The target is a DUF4411 family protein from Oceanispirochaeta sp. M1.

Target sequence: MMKYCIDSCSLITLKNDYRQSVFPKIWIKFEELLNNKTIVSSFEVFEELKTTEDDKAYLLASKYEDCFISPELEIQMEVKRILSIYPNLIRIKERKSGADPWVIATANIYDLTVITEEQHAGNLEYPRIPDVCDDLDCRHIRLIDLFEEENFES

Starting minibinder sequence: MAEELTEAEARKLAARGVERAKAAGFDLDLTSPPSEVKVKRYLFGWSFQAKTVKGNPVNVAVEDDGTVYIFVNIKGDRRSQRQRVVFR

Predicted starting complex, target first:
Amino acid sequence: MMKYCIDSCSLITLKNDYRQSVFPKIWIKFEELLNNKTIVSSFEVFEELKTTEDDKAYLLASKYEDCFISPELEIQMEVKRILSIYPNLIRIKERKSGADPWVIATANIYDLTVITEEQHAGNLEYPRIPDVCDDLDCRHIRLIDLFEEENFES
Amino acid sequence: MAEELTEAEARKLAARGVERAKAAGFDLDLTSPPSEVKVKRYLFGWSFQAKTVKGNPVNVAVEDDGTVYIFVNIKGDRRSQRQRVVFR
Repeated sequence: MMKYCIDSCSLITLKNDYRQSVFPKIWIKFEELLNNKTIVSSFEVFEELKTTEDDKAYLLASKYEDCFISPELEIQMEVKRILSIYPNLIRIKERKSGADPWVIATANIYDLTVITEEQHAGNLEYPRIPDVCDDLDCRHIRLIDLFEEENFES
Repeated sequence: MAEELTEAEARKLAARGVERAKAAGFDLDLTSPPSEVKVKRYLFGWSFQAKTVKGNPVNVAVEDDGTVYIFVNIKGDRRSQRQRVVFR
């Protein structure tokens, strides 16, 4: 049922690079996958999007709020484990990617594929989502890969 | 009122946590004790990155409230990496 866990930057990329007025069929299918919870995310992604009050990504997230999973004890513990291994996945002085450990933890607990538009940093000292996912053997894809494997029409 | 632990305070709690876990029967024969291993500050506290003599990575995470989490990361299976012990 649940298959994918999407990060904040990918929701923003969808809104910006696959604008609904240009790609209405992509949005119909994407919203279908949110509506049936094939795509989920973490509550922390929802809160991150909320702080950008005028962002259309937040408006989309608000329509499908129940797709943003509140972290139960197992997810909370997995976040603690991930951050103990990859402490600089969150930069303490900077909160722009503060939800990333929750996205990875949610995906690990529910055995989901992470959807992320982030590029590899190429190291584990200051990693990005793809670096951590590779190290944990957690599958990750970009939006274009999602469109292909879920047979999106444009 | 909540204060960050110092590295020295965290090392003492990490060592105590490992000894308590060993006394409780967990296989935590480390190649080096928490007092001698690489430590990193992270969002919730201090992480001591150790390894068992069998080669399994172990993260001893001491949070600023004094809680000790010991994560044993057994190689070869993503699900087996979630073995953990918690002490206060």

All structures and binding outcomes described here are computed, not measured.

The A61S variant is predicted to be a far weaker binder than the running best, here the starting design. A61, on the binder's second strand, only grazes target S84. Serine adds a hydroxyl that may be hard to accommodate there, but the candidate has no reliable modelled placement on the target to confirm this. The edit is dropped.

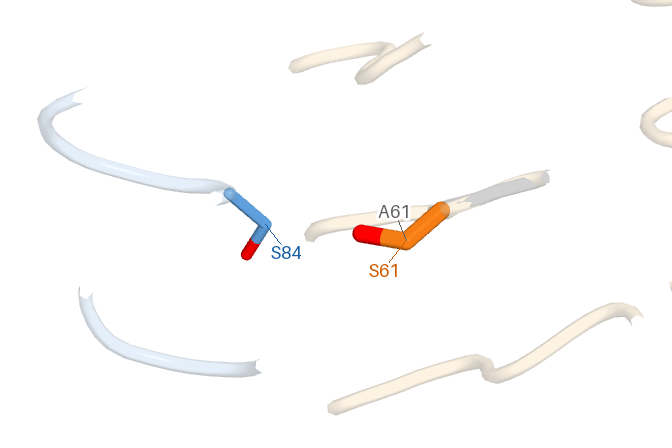
A61S overlaid on the earlier pose near target S84, with the old side chain gray, the new one orange and target residues blue. Here and below, any dashes link polar atoms that lie close in one sampled model; the description keeps to bonds found in a majority of the models.

The binder bearing K40I+N59T is expected to engage the target less tightly than the running best does. In a binder loop, I40 keeps lysine's contact with target P87 but cannot form its salt bridge to E125. On the second strand, T59 still rests on target S84 but loses the hydrogen bond to its backbone and the contact with I85. Binder R84 also loses its salt bridge to target E74. These polar losses may explain the result, and neither edit is kept.

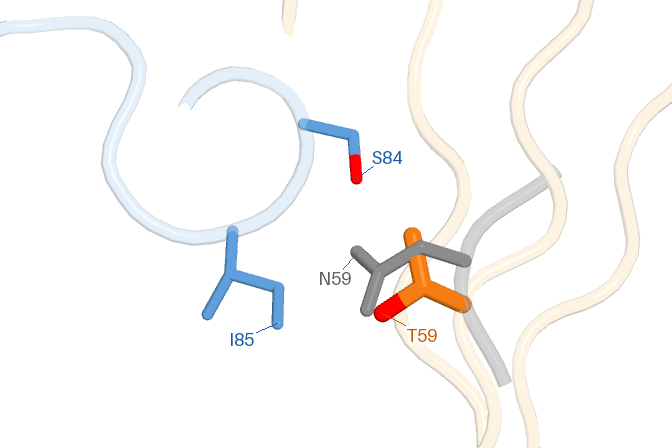
N59T beside target S84 and I85.

The S47R+E63D variant is computed to bind the target far worse. S47, on the binder's first strand, hydrogen-bonds to the backbone of target S84, while second-strand E63 forms a salt bridge with target K80. Arginine may be too bulky or aspartate too short, but the modelled complex is too uncertain to say. Both edits are discarded.

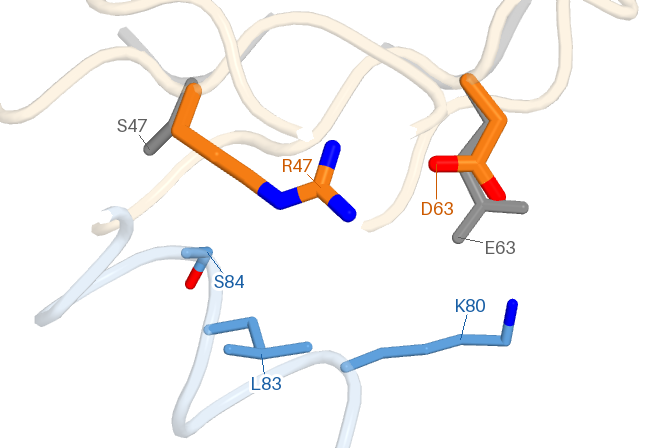
S47R+E63D overlaid on the earlier pose, with target K80, L83 and S84.

Next to the running best, the K40I+Y42W variant is predicted to bind worse. Binder loop residue Y42 lies against target L83, S84 and P87. Tryptophan needs more room there, and isoleucine removes the charge that pairs with target E125. With no dependable structure for the candidate, the cause stays open, and the starting design stands.

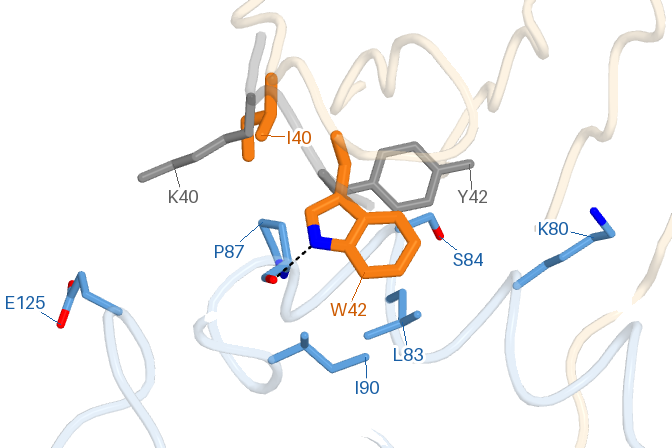
K40I+Y42W among target K80, L83, S84, P87, I90 and E125.

If S47T were made, predicted binding would improve. Threonine preserves the first strand's hydrogen bond to the backbone of target S84 and also reaches target P87. Its extra methyl group probably adds nonpolar contact without sacrificing the hydroxyl. This candidate becomes the running best.

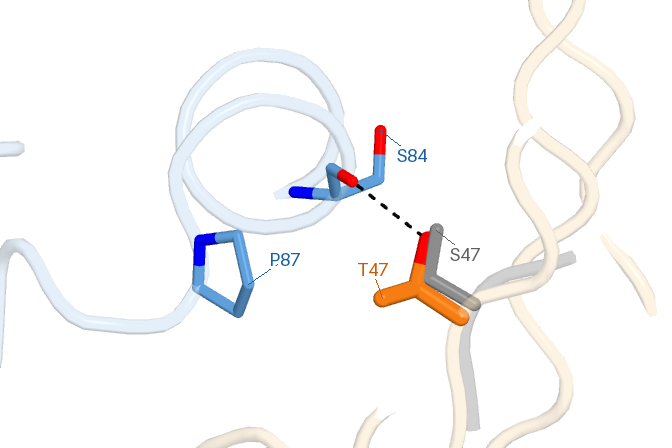
S47T beside target S84 and P87.

The Y42F+Q49L variant is modelled as a far weaker binder than the running best. Phenylalanine removes the hydroxyl from binder Y42, and leucine removes the amide through which first-strand Q49 hydrogen-bonds to the target backbone at S84 and I85. Losing those bonds is a plausible cause, but the edits come together and yield no trustworthy complex. Neither is retained.

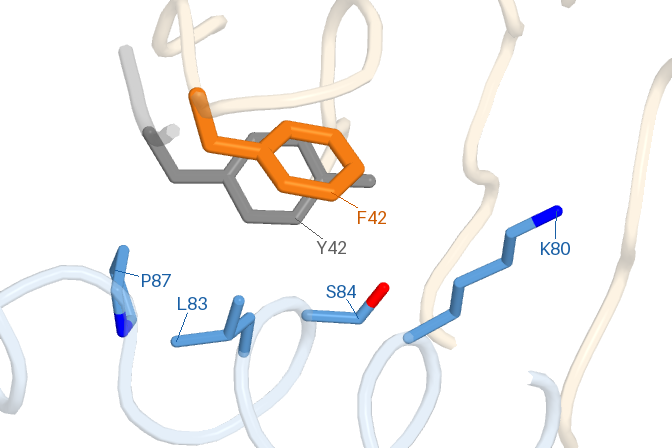
Y42F with target K80, L83, S84 and P87.

The binder bearing A15I+L43F is predicted to engage the target more tightly than the running best does. Binder loop residue L43 only brushes target L83, I90 and I92, whereas F43 settles against L83 and I90, a hydrophobic patch suited to a broad ring. Position 15, in the binder's first helix, makes no lasting target contact before or after. The contacts point to F43, though its effect is not isolated. Both edits carry forward.

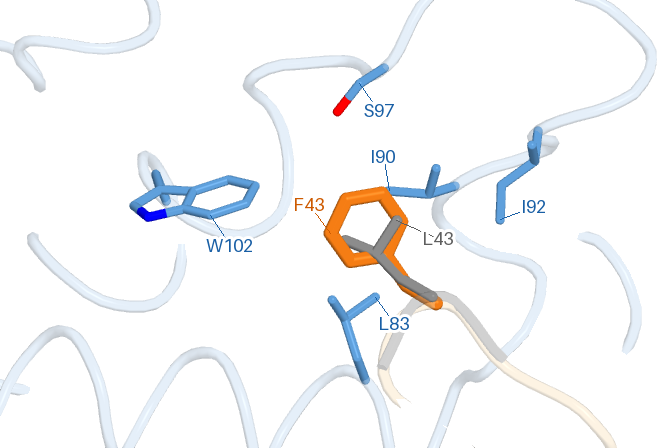
L43F among target L83, I90, I92, S97 and W102.

The N73Q+R82K variant is expected to bind the target worse. Third-strand N73 hydrogen-bonds to target R81, and R82, in the binder's second helix, now bonds to the target backbone at N108 and I109. Q73 merely skims target I85, and K82 target R81. Although conservative, the edits alter reach and shape, which may cost those bonds. They are set aside.

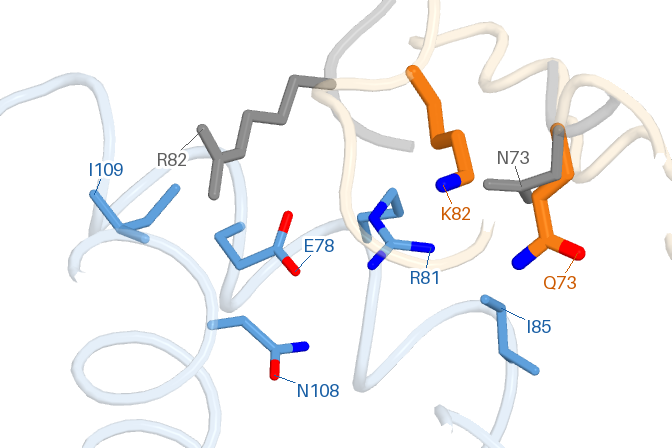
N73Q+R82K with target E78, R81, I85, N108 and I109.

Next to the running best, the R41K+F44L variant is computed to bind about equally well. Binder loop position 41 hardly meets the target with either side chain. F44 covers target V79, K80 and L83, while the smaller leucine just grazes L83. Binder Y42 also leaves target S84, but binder R78 gains a hydrogen bond to the backbone of target D137, perhaps compensating. The running best is unchanged.

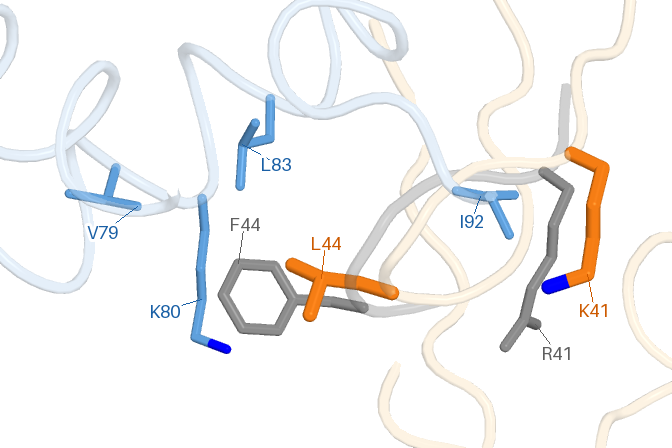
R41K+F44L with target V79, K80, L83 and I92.

If A61W were made, predicted binding would be severely compromised. A large ring replaces the binder's methyl group near target S84, and no credible bound arrangement emerges. Since serine also fares badly, this strand position may have little room for anything beyond alanine, which stays.

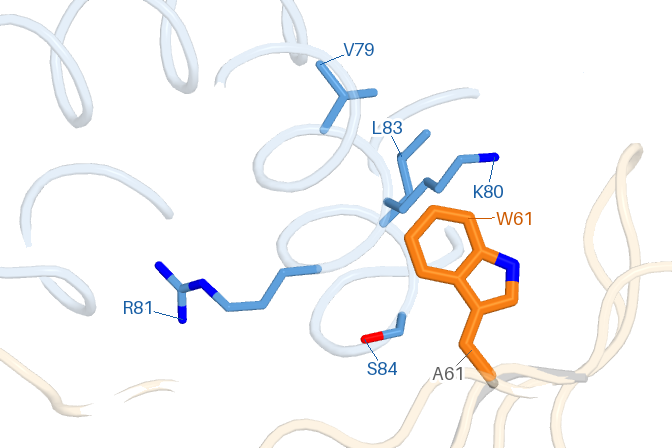
A61W overlaid on the earlier pose, with target V79, K80, R81, L83 and S84.

The N59M+R82A variant is predicted to be a far weaker binder than the running best. Methionine puts a longer, nonpolar chain where binder N59 meets target S84 and I85. Alanine removes the binder side chain that bonds to target N108 and I109. Either could hurt, but the candidate's contacts cannot be modelled with confidence. Both are dropped.

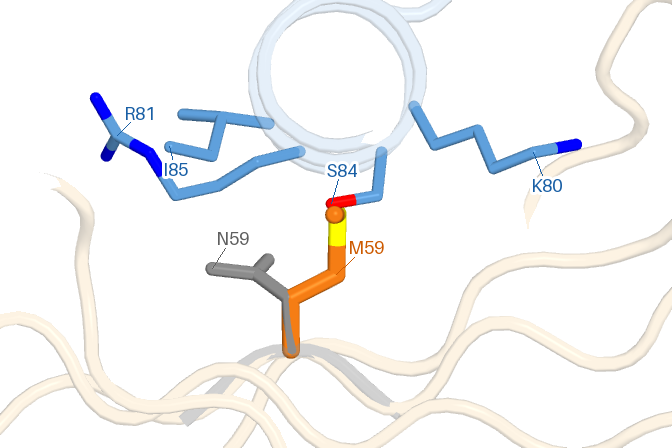
N59M overlaid on the earlier pose, with target K80, R81, S84 and I85.

The binder bearing F43P is modelled as engaging the target less tightly than the running best does. Proline retains contact with target L83 but loses I90, and may also constrain the binder's loop. This single edit supports the value of a large hydrophobic side chain here, and F43 remains.

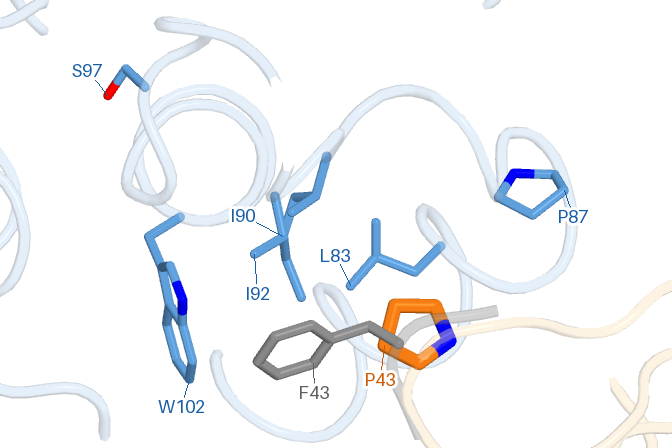
F43P among target L83, P87, I90, I92, S97 and W102.

The K40I+R78K variant is predicted to bind the target better. In the running best, binder K40 touches target P87 but no longer pairs with E125, so isoleucine can keep a nonpolar contact with no salt bridge to lose. Second-helix R78 grazes target D137, while K78 has no persistent contact, and binder Y42 slips off target S84. These contacts do not clearly explain the gain, and the earlier K40I candidates differ in both background and partner edit. Both edits join the running best.

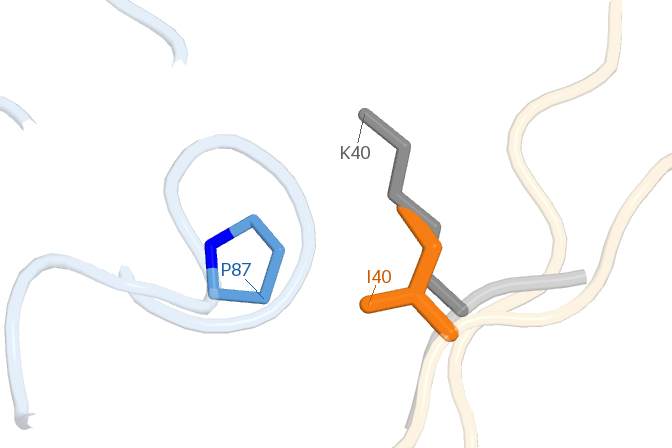
K40I beside target P87.

Next to the running best, the Y42W+Q49R variant is expected to bind far worse. Binder W42 adds contact with target K80 and S84, and binder R82 gains a salt bridge to target E78. However, R49 keeps the bond to the target backbone at I85 while losing that at S84. Binder T47 also leaves target P87, and binder Q81 leaves target R81. The new contacts apparently cannot repay these losses, and the candidate is discarded.

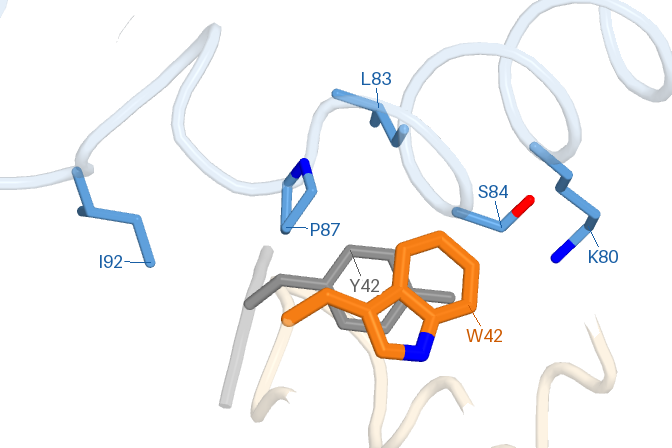
Y42W among target K80, L83, S84, P87 and I92.

If T6S+T47S were made, computed binding would suffer greatly. Binder loop position 6 has no stable target contact either way. Serine at 47 still bonds to target S84 but no longer reaches P87, and binder Q49 and Q81 lose hydrogen bonds to target I85 and R81, respectively. This fits a role for the methyl group of T47, though T6S may contribute. Both threonines stay.

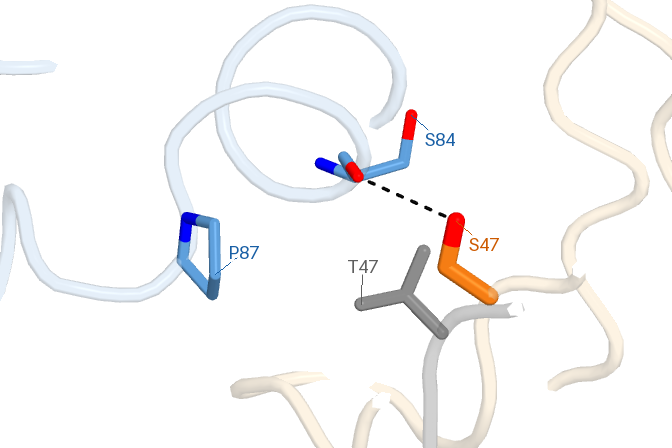
T47S beside target S84 and P87.

The T47S+Q49R variant is predicted to be a far weaker binder than the running best. On the first strand, S47 again loses target P87 and R49 again loses the backbone bond to target S84. Binder N59 also pulls away from target S84 and I85. Gains elsewhere, such as binder F43 reaching target I92, seem unable to offset a looser hold on this helix end. Neither edit is kept.

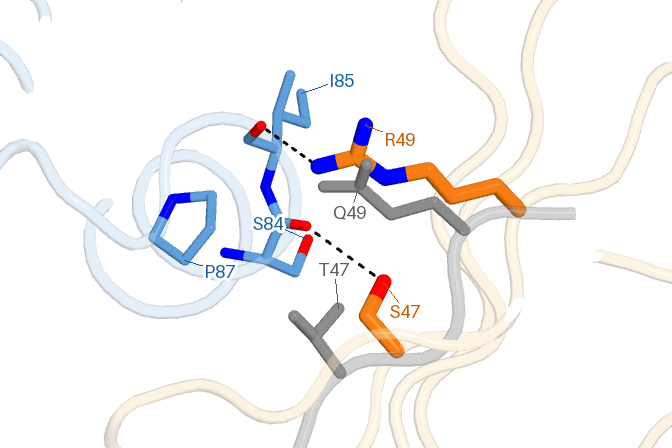
T47S+Q49R with target S84, I85 and P87.

The binder bearing N59T is expected to engage the target less tightly than the running best does. Threonine still lies against target S84 and I85, but asparagine's hydrogen bond to the S84 backbone gives way to one with its side chain. Binder Q81 also loses packing against target R81. The amide probably suits this backbone better than a shorter, branched side chain, and N59 stays.

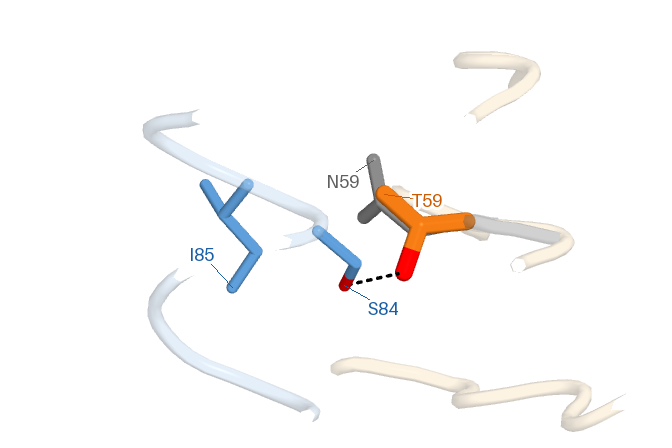
N59T beside target S84 and I85.

The best design overall carries A15I+K40I+L43F+S47T+R78K. It is predicted to bind far better than the start, with a confidently modelled interface.

Final sequence: MAEELTEAEARKLAIRGVERAKAAGFDLDLTSPPSEVKVIRYFFGWTFQAKTVKGNPVNVAVEDDGTVYIFVNIKGDKRSQRQRVVFR

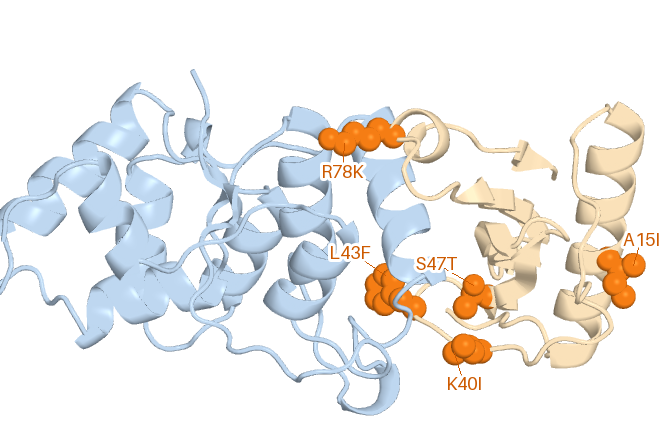
The final complex, with the target pale blue, the binder pale orange and side chains that differ from the start as orange spheres.

The predictions favor a binder that grips the target backbone at S84 and I85 with neutral polar side chains: T47, Q49 and N59. Threonine at 47, which also reaches target P87, is the only gain traced to a single edit. Beside these, they favor a hydrophobic binder loop, with I40 on target P87, Y42 on L83 and P87, and F43 on L83 and I90. Binder position 44 appears more tolerant.

Along the target helix, the modelled interface keeps binder aromatics Y69 and F71, salt bridges from binder E63 to target K80 and binder R84 to target E74, and a hydrogen bond from binder N73 to target R81. The predictions disfavor enlarging binder A61, proline at 43 and threonine at 59. On the less certain evidence of paired edits, they also disfavor arginine at 47 and replacing Y42, Q49, E63, N73 or R82.